# Editing a minibinder against a Burkholderiales monooxygenase

The target, an antibiotic biosynthesis monooxygenase or one domain of it: MTPGCTIIGNIHGRPEKREALLALLQTFITPTRQEPGCIEYQFHVSAGDPNHFMFYENWDSREVLAQHLAMPYLQPMIEREHELLARPVHIVHFEMLAPLQAVHPTDAPDGTNRADR

The starting binder, 94 residues long: SSLSEEEFRGLMERVREIKGVVDLPEDDREAERIALEPAKRRLSIVRSILYAWLTQEDLDELSRELDAAGTYREARRILERAIRRAERRYREEQ

Co-folded model of the target and the binder:
Amino acid sequence: MTPGCTIIGNIHGRPEKREALLALLQTFITPTRQEPGCIEYQFHVSAGDPNHFMFYENWDSREVLAQHLAMPYLQPMIEREHELLARPVHIVHFEMLAPLQAVHPTDAPDGTNRADR
Amino acid sequence: SSLSEEEFRGLMERVREIKGVVDLPEDDREAERIALEPAKRRLSIVRSILYAWLTQEDLDELSRELDAAGTYREARRILERAIRRAERRYREEQ
């Protein structure tokens, strides 16, 4: 199986705009999870800084991630960057070194030859 | 590449839109103020899109050149060069 593409999307909000930023960021969750090739999309807040939000994301490929980042529904974040954010959006890339858990042999379809796995 | 040529070109046009490529006033100072700062603030997103085709070294060069750019025209030229490089890599994968 080909390893996926992982990113950490860091978003640092202005303290006085926290409620507005949170409301906007929450609108991204459902559409993103419905995109082809979205493996995982999880929204977090820092335990030590209530204005630091983080998206943990796994995608099938960098090309799929690129398509996601270009989606029109993310445009409000770009347009309201100066209003809502204390710093520019900061995306950190990781390579998945441990592959997703493989299906156990007992889950193999009936009649299939599993010897070549 | 899994993207069709139409999809790839659409994605590159979106990169231009994210960096704020628009018709600008002829007053160079006002135009540069309006266009240059968004270009610098949105670099992480653009880097992440282009990473599908560019190397980390290519992206670090892009970042250094954009950080040093003093005019919108210069920043636009730097971005277009990076897009052309991404296009070459995309075509090599076809």
């Amino acid at each position: 199986m080909t390893p996926g593409c992982t990113i950490i999307g860091n978003i640092h909000g202005r303290p006085e705009k926290r409620e507005a930023l949170l409301a906007l960021l929450q609108t991204f969750i459902t559409p993103t999870r419905q995109e082809p090739g979205c493996i995982e999309y999880q929204f977090h807040v820092s335990a030590g800084d209530p204005n630091h939000f983080m998206f943990y994301e796994n995608w099938d490929s960098r090309e799929v991630l690129a398509q996601h980042l270009a989606m029109p529904y993310l445009q409000p974040m770009i347009e309201r960057e100066h209003e809502l954010l204390a710093r520019p959006v900061h995306i950190v890339h990781f390579e998945m070194l441990a592959p997703l858990q493989a299906v156990h042999p007992t889950d193999a379809p009936d009649g299939t030859n599993r010897a070549d796995r | 590449s899994s993207l069709s040529e139409e999809e790839f070109r659409g994605l590159m046009e979106r990169v231009r839109e994210i960096k704020g490529v628009v018709d600008l006033p002829e007053d160079d100072r006002e135009a540069e103020r309006i266009a240059l700062e968004p270009a610098k603030r949105r670099l992480s997103i653009v880097r992440s899109i282009l990473y599908a085709w560019l190397t980390q070294e290519d992206l670090d060069e892009l970042s250094r050149e954009l950080d040093a750019a003093g005019t919108y025209r210069e920043a636009r030229r730097i971005l277009e060069r990076a897009i052309r490089r991404a296009e070459r890599r995309y075509r090599e994968e076809q």

The site spanned a helical stretch of the target, from R62 to E81, and a neighbouring segment, V89 to H93, that was mostly strand. The binder's helix 3 lay across both. Its N-terminus met target E63, helix 1 ran along the helical stretch, and the loop before helix 3 faced target E81. Below, residues belong to the binder unless marked as the target's.

Every structure and outcome here was computed, not measured in a lab. Each round edited the current lead, meaning the best design so far, initially the starting binder.

## Helix 1 and the start of helix 3

In round 1, with R14K+S44H, the binder was predicted to bind less tightly. R14 had hydrogen-bonded to target Q75 and the backbone of target A70, whereas lysine, shorter and with fewer donors, only rested against target A70. H44 traded serine's hydrogen bond to the target I91 backbone for contact with target V89. Salt bridges from R41 and R42 to target E81 also disappeared.

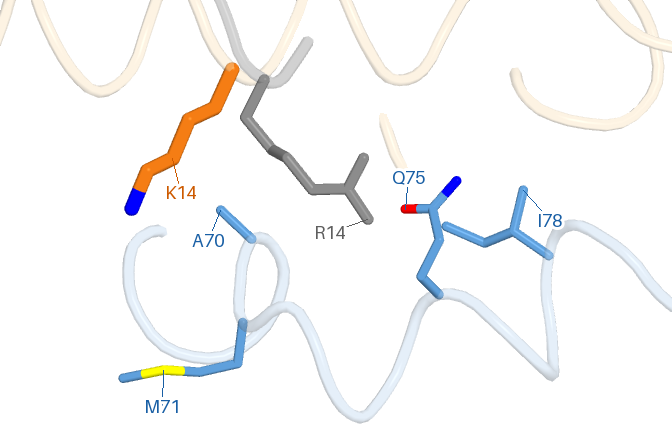
R14K near target A70 and Q75, with the old side chain gray, the new one orange and target residues blue. Each close-up shows one of several predicted models, with close polar atoms joined by dashes; the description keeps to bonds found in a majority of the models.

Relative to the current lead, R41K+S44P+Y51H was expected to bind worse in round 2. K41 lost the salt bridge to target E81, and proline, which cannot donate a hydrogen bond, lost the link to the target I91 backbone. H51 still hydrogen-bonded to target R62 but no longer packed against it. R14's hydrogen bonds went too, so the cost may have been shared.

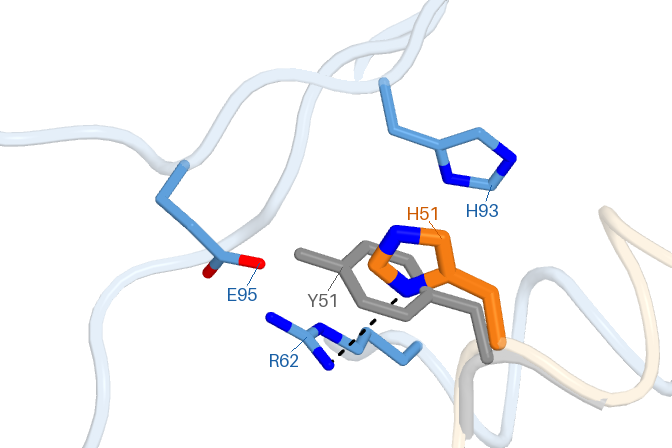
Y51H beside target R62, H93 and E95.

In round 3, the R14M+I45L variant was modelled as engaging the target less strongly than the current lead. Methionine kept contact with target A70 but, like lysine, lacked arginine's hydrogen bonds, suggesting that packing alone was insufficient there. L45 lay against target L69 and I78 instead of target V89, and I49 lost contact with target A66.

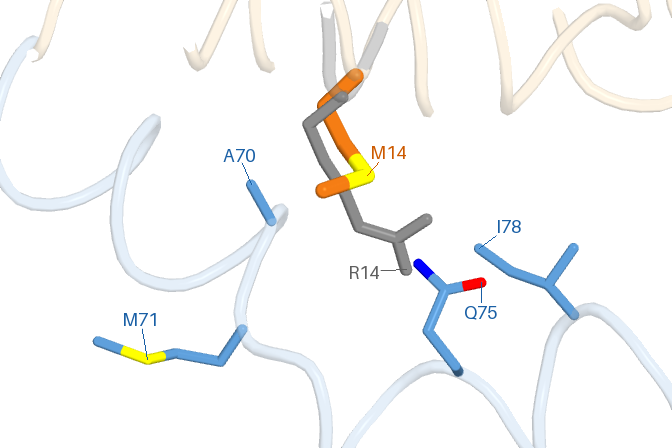
R14M among target A70, M71, Q75 and I78.

## The middle of helix 3 and the N-terminus

Round 4 assessed I18M+R42E+I49R, and the binder was predicted to underperform the current lead by a wide margin. It took a different pose, in which neither M18 nor E42 held the former contact with target I78. R49 left target A66 and L69 for target A70. A charge on that nonpolar patch was plausibly costly, as was an acid replacing a salt-bridge partner of target E81.

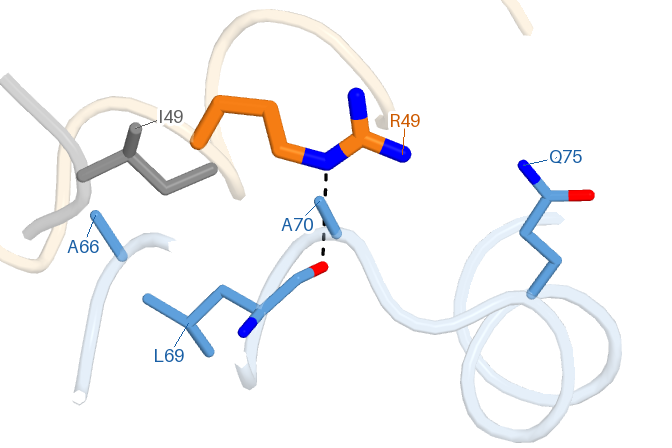
I49R with target A66, L69, A70 and Q75.

In round 5, the computed affinity conferred by L3Y+S48A+E93P trailed far behind that of the current lead. Y3 added hydrogen bonds to target E63 and Q67, and P93 removed a like charge near target E63, both seemingly helpful. However, A48 lacked the hydroxyl that had bonded to target H93, and proline may have disturbed the end of helix 5.

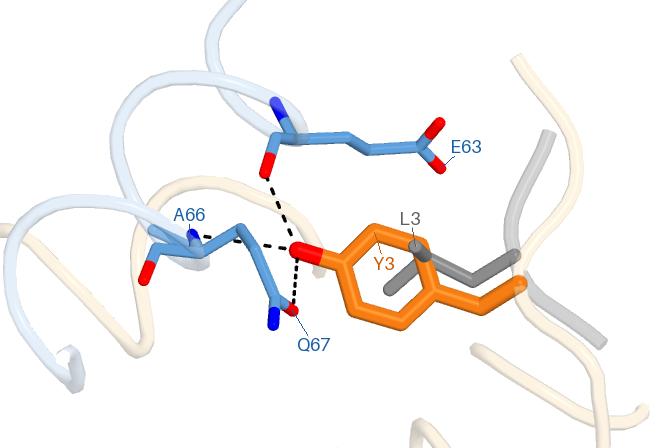
L3Y next to target E63, A66 and Q67.

With S1F+L11Y+I49V, in round 6, the binder was predicted to bind far less tightly. It could not be placed reliably, so the new contacts were unknown. Previously, S1 had hydrogen-bonded to target E63, L11 had lain against target A66 and Q67, and I49 had covered target A66 and L69.

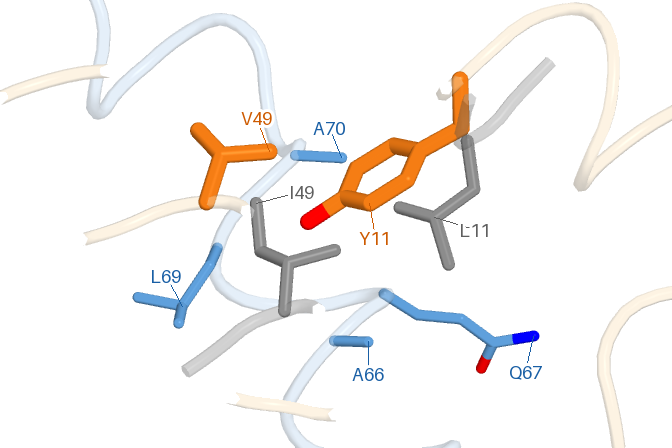
L11Y and I49V with target A66, Q67, L69 and A70.

Relative to the current lead, round 7's I45M+S48M was expected to bind much worse. M45 moved from target V89 to target L69 and I78. M48 still touched target I91 but, like alanine, lost the bond to target H93, hinting that the small hydroxyl mattered. S1, S2 and R14 also lost hydrogen bonds.

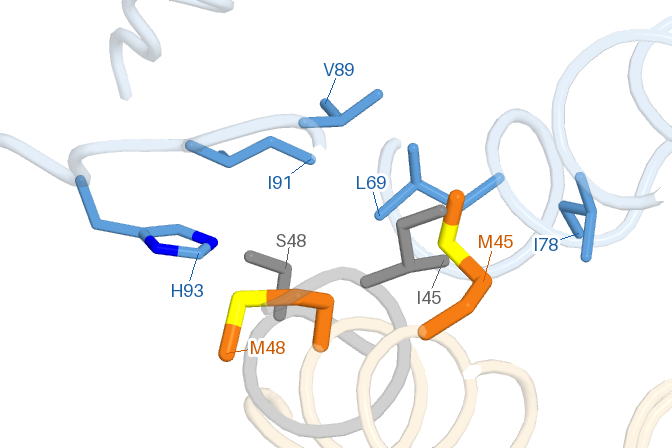
S48M and I45M against target L69, I78, V89, I91 and H93.

## Around target E81 and along helix 3

In round 8, the P38R+Y72F variant was predicted to engage the target more strongly than the current lead, and both edits were carried forward. Neither original residue had made steady contact. R38, on helix 2, only grazed target E81, and F72, on helix 5, stayed off the interface. I45 gained contact with target I78, while R41 lost its salt bridge. Extra positive charge near target E81 may have helped, but the contacts did not clearly explain the gain.

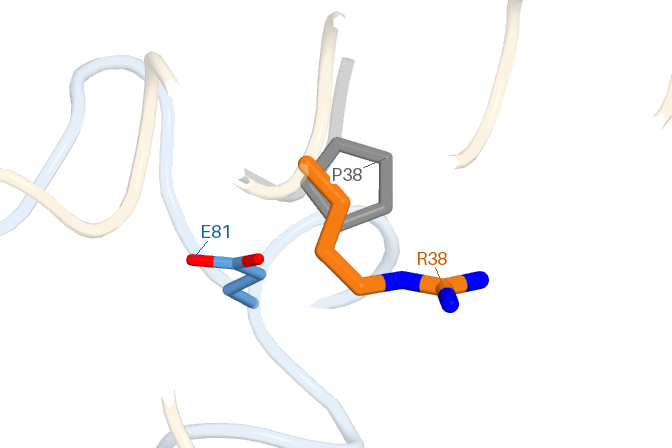
P38R near target E81.

Round 9 assessed L3H+I49Y, and predicted binding fell far below that of the current lead. No reliable pose emerged. L3 had rested on target Q67, and I49 on target A66 and L69, where a bulky tyrosine may not have fitted.

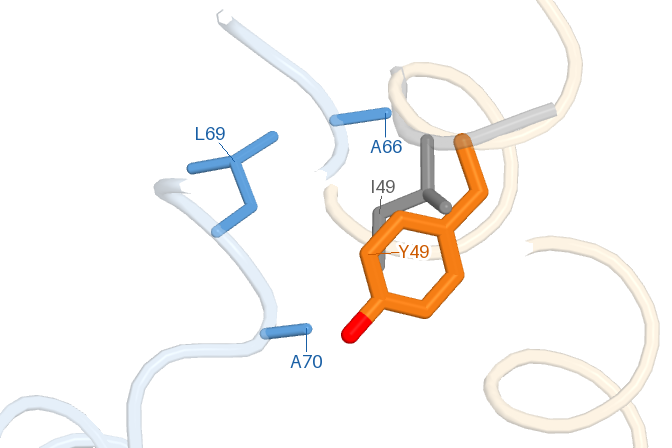
I49Y with target A66, L69 and A70.

In round 10, the computed affinity with R41F+Y51F+D67E roughly equalled that of the current lead, which stayed in place. Where R41 had touched target P88, phenylalanine spread across target E81, L85, R87 and P88. F51 lost tyrosine's side-chain hydrogen bond to target R62 but kept the backbone bond and the packing against target R62 and H93. Position 67, on helix 4, made no steady contact.

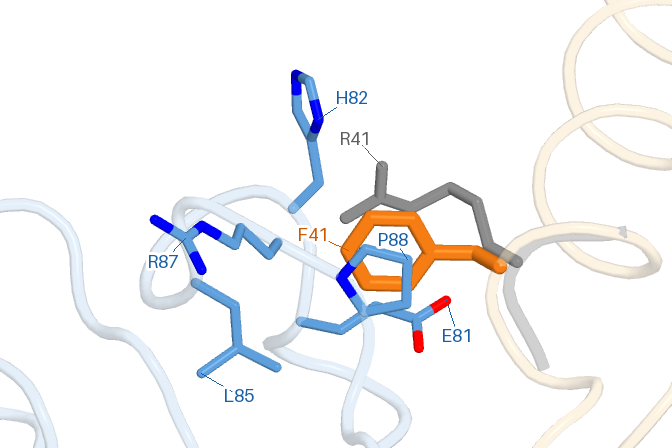
R41F among target E81, L85, R87 and P88.

With R38Y+I49L+A52E, in round 11, the binder was predicted to bind much less tightly. Its placement was too uncertain to read contacts. A52 had sat against target R62 and E63, so glutamate plausibly brought both crowding and repulsion from the latter. Reshaping I49 or removing the charge of R38 could also have contributed.

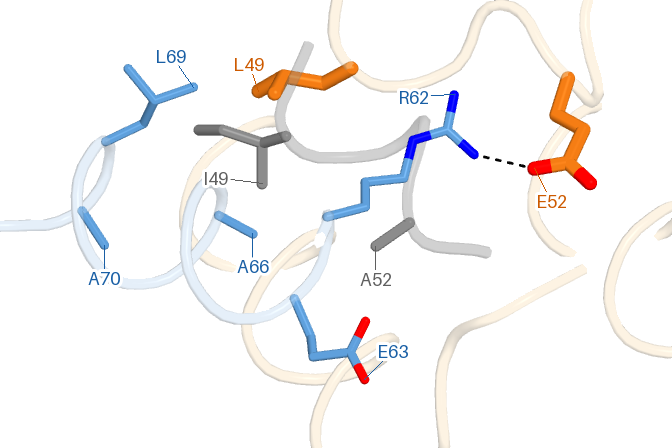
I49L and A52E with target R62, E63, A66 and L69.

Relative to the current lead, R42Q+Y51F+Y90W was expected to bind better in round 12, and all three edits were kept. Q42 gave up arginine's contacts with target I78 and E81, F51 retained the ring contacts with target R62 and H93, and position 90, on helix 5, stayed off the target. R41 and I45 lost their packing against target P88 and V89, respectively.

Meanwhile, the unedited S44 added a hydrogen bond to the target V89 backbone and settled against target H90 and I91. Closer seating on the strand may explain the gain, though no single edit could be credited.

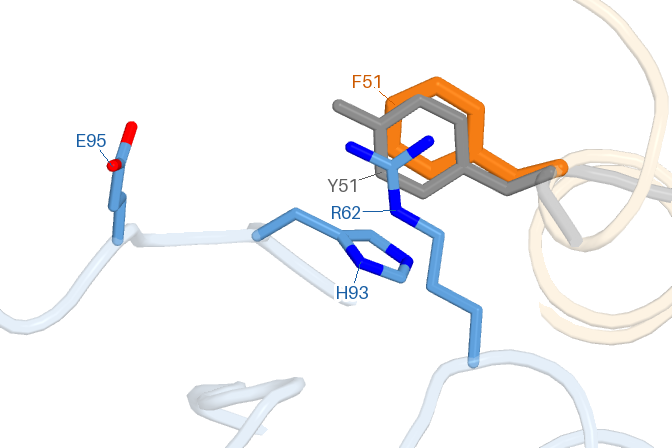
Y51F beside target R62, H93 and E95.

## The loop before helix 3

In round 13, the R41F+R85K variant was modelled as engaging the target less strongly than the current lead. R41 had only brushed target E81, whereas F41 lay against target E81, H82, R87 and P88. Position 85 made no steady contact. S44, however, lost its bond to target V89 and its packing against target I91.

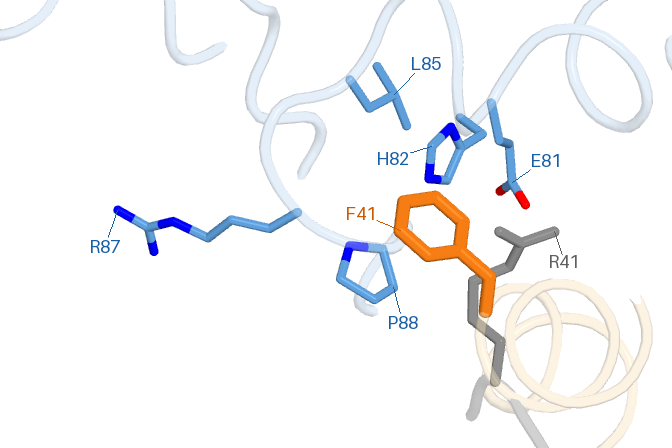
R41F near target E81, H82, R87 and P88, with the old binder laid onto the new pose.

Round 14 assessed R41F+E93R, and the binder was predicted to underperform the current lead. F41 covered the same patch plus target L85, and Q42 reached target I78. R93 removed the like charge near target E63 but hardly met that residue. S44 again loosened, losing its packing against target H90 and I91.

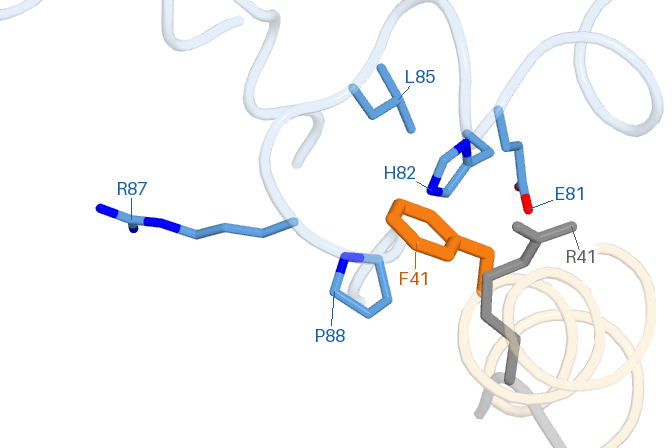
R41F with target E81, L85 and P88, the old binder overlaid on the new pose.

In round 15, the computed affinity conferred by R41F+E87R trailed that of the current lead. F41 contacted target E81, R87 and P88, Q42 gained a hydrogen bond to target E81, and binder position 87 stayed off the interface. S44 kept its contacts this time, and nothing visible accounted for the decline.

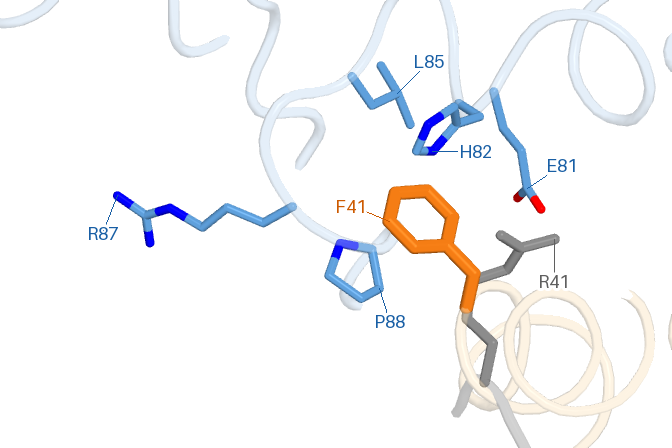
R41F beside target E81, R87 and P88, the old binder superimposed on the new pose.

With R41F+R85K+E93R, in round 16, the binder was predicted to bind less tightly. F41 again covered target E81, H82, R87 and P88, and R93 only skimmed target E63. S2 lost its backbone bond to target E63, and S44 lost its hold on target V89 and H90. R41F was never tried alone, but as the common edit in these declines it was the likeliest cause, despite its broader contact.

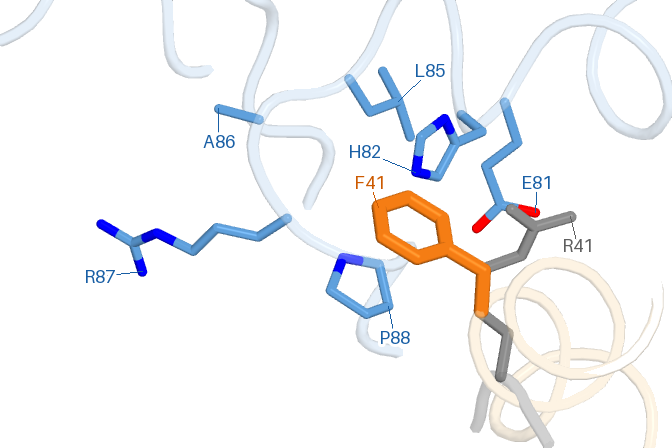
R41F among target E81, H82, A86 and P88, with the old binder placed on the new pose.

## Where helices 1 and 3 meet the target

Relative to the current lead, round 17's E7D+L43S+I45M was expected to bind about the same, and it was not adopted. D7 and S43 shed faint contacts with target Q67 and E81, respectively, while M45 packed more fully against target L69 and I78. R14 gained a bond to the target M71 backbone, and S2 lost one to target E63. The tolerance of I45M here pointed toward S48M as round 7's problem, although the backgrounds differed.

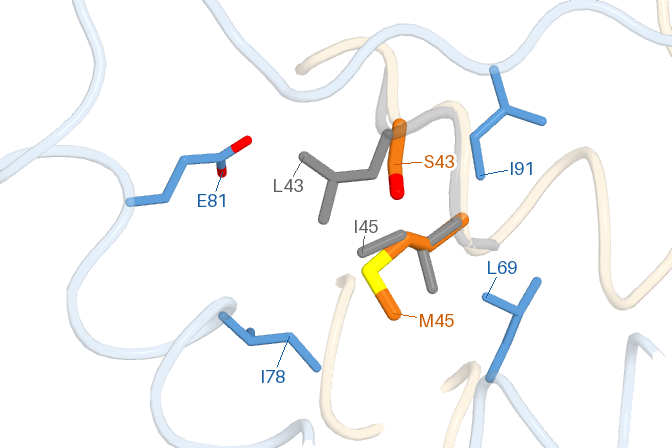
I45M and L43S with target L69, I78, E81 and I91.

In round 18, the R14E+S44L+I49V variant was modelled as engaging the target far less strongly than the current lead. E14 lost the hydrogen bond to target Q75, and I18 left target I78. L44 exchanged serine's bonds to the target V89 and I91 backbone for contact with target P88. V49 still covered target A66 and L69, so the other two edits seemed the likelier causes.

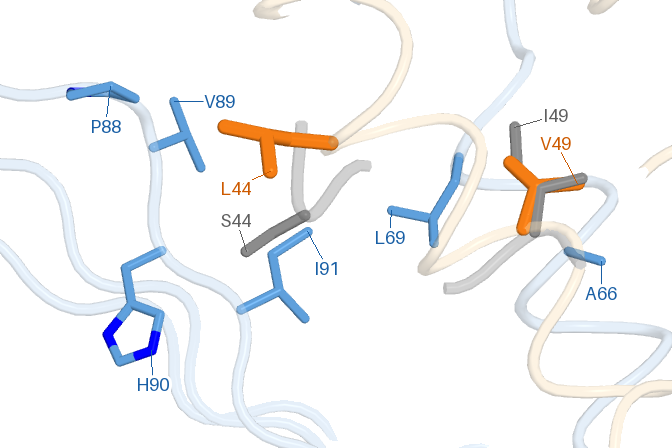
S44L and I49V with target A66, L69, P88, V89 and I91.

Round 19 assessed L11F+A52W, and predicted binding fell far short of the current lead's. F11 extended from target A66 to target Q67 and A70, and W52 reached target C5, R62, L65, H93 and E95. The pose shifted, making some new contacts but breaking ones at S2, L3 and R14. The larger rings probably pushed the binder out of its seat.

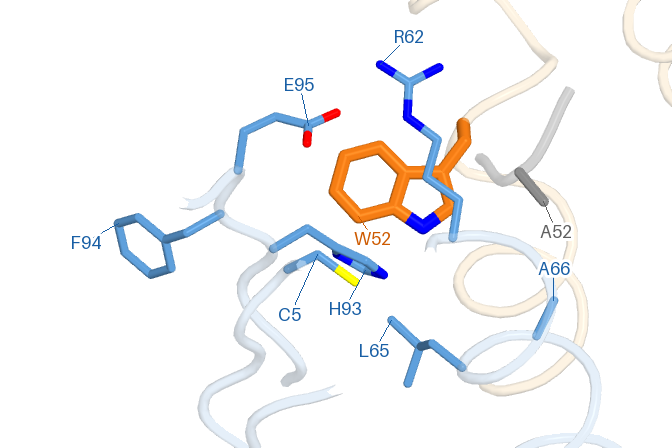
A52W among target C5, R62, L65, H93 and E95.

## The interface as a whole

The best design came from round 12 and carried P38R+R42Q+Y51F+Y72F+Y90W. It was predicted to bind better than the starting binder, with a confidently modelled interface.

Its sequence: SSLSEEEFRGLMERVREIKGVVDLPEDDREAERIALERAKRQLSIVRSILFAWLTQEDLDELSRELDAAGTFREARRILERAIRRAERRWREEQ

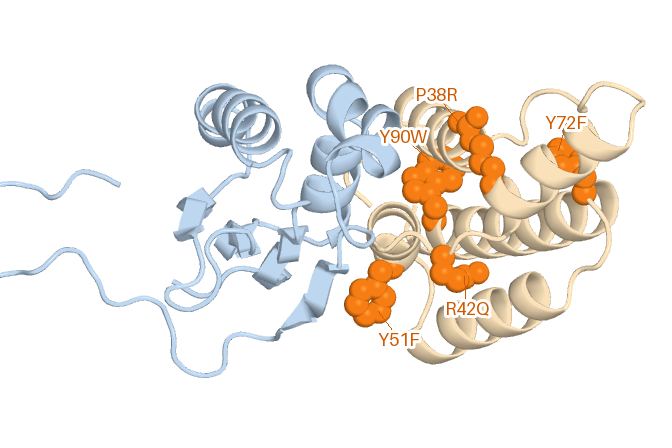
The whole final complex, with the target pale blue, the binder pale orange and side chains that differ from the start as orange spheres.

Because edits always came in groups, the preferences at individual positions are inferences. The predictions favored a closely seated helix 3, with small hydroxyl side chains facing the strand: S44 for the backbone of target V89 and I91, and S48 for target H93. They favored isoleucine at 49 against target A66 and L69, phenylalanine or tyrosine at 51 against target R62 and H93, and a small alanine at 52. Around that core, R14 supplied a long hydrogen-bond donor for target Q75, and L3, L11 and I18 supplied aliphatic packing. S1, S2 and W53 hydrogen-bonded to target E63.

Salt bridges to target E81 appeared dispensable, and methionine at 45 was tolerated in one setting. The predictions disfavored designs that replaced R14, S44, S48 or I49, put aromatic rings at 3 or 11, or added bulk or charge at 52. Phenylalanine at 41 touched more of the target, yet no design carrying it improved predicted binding.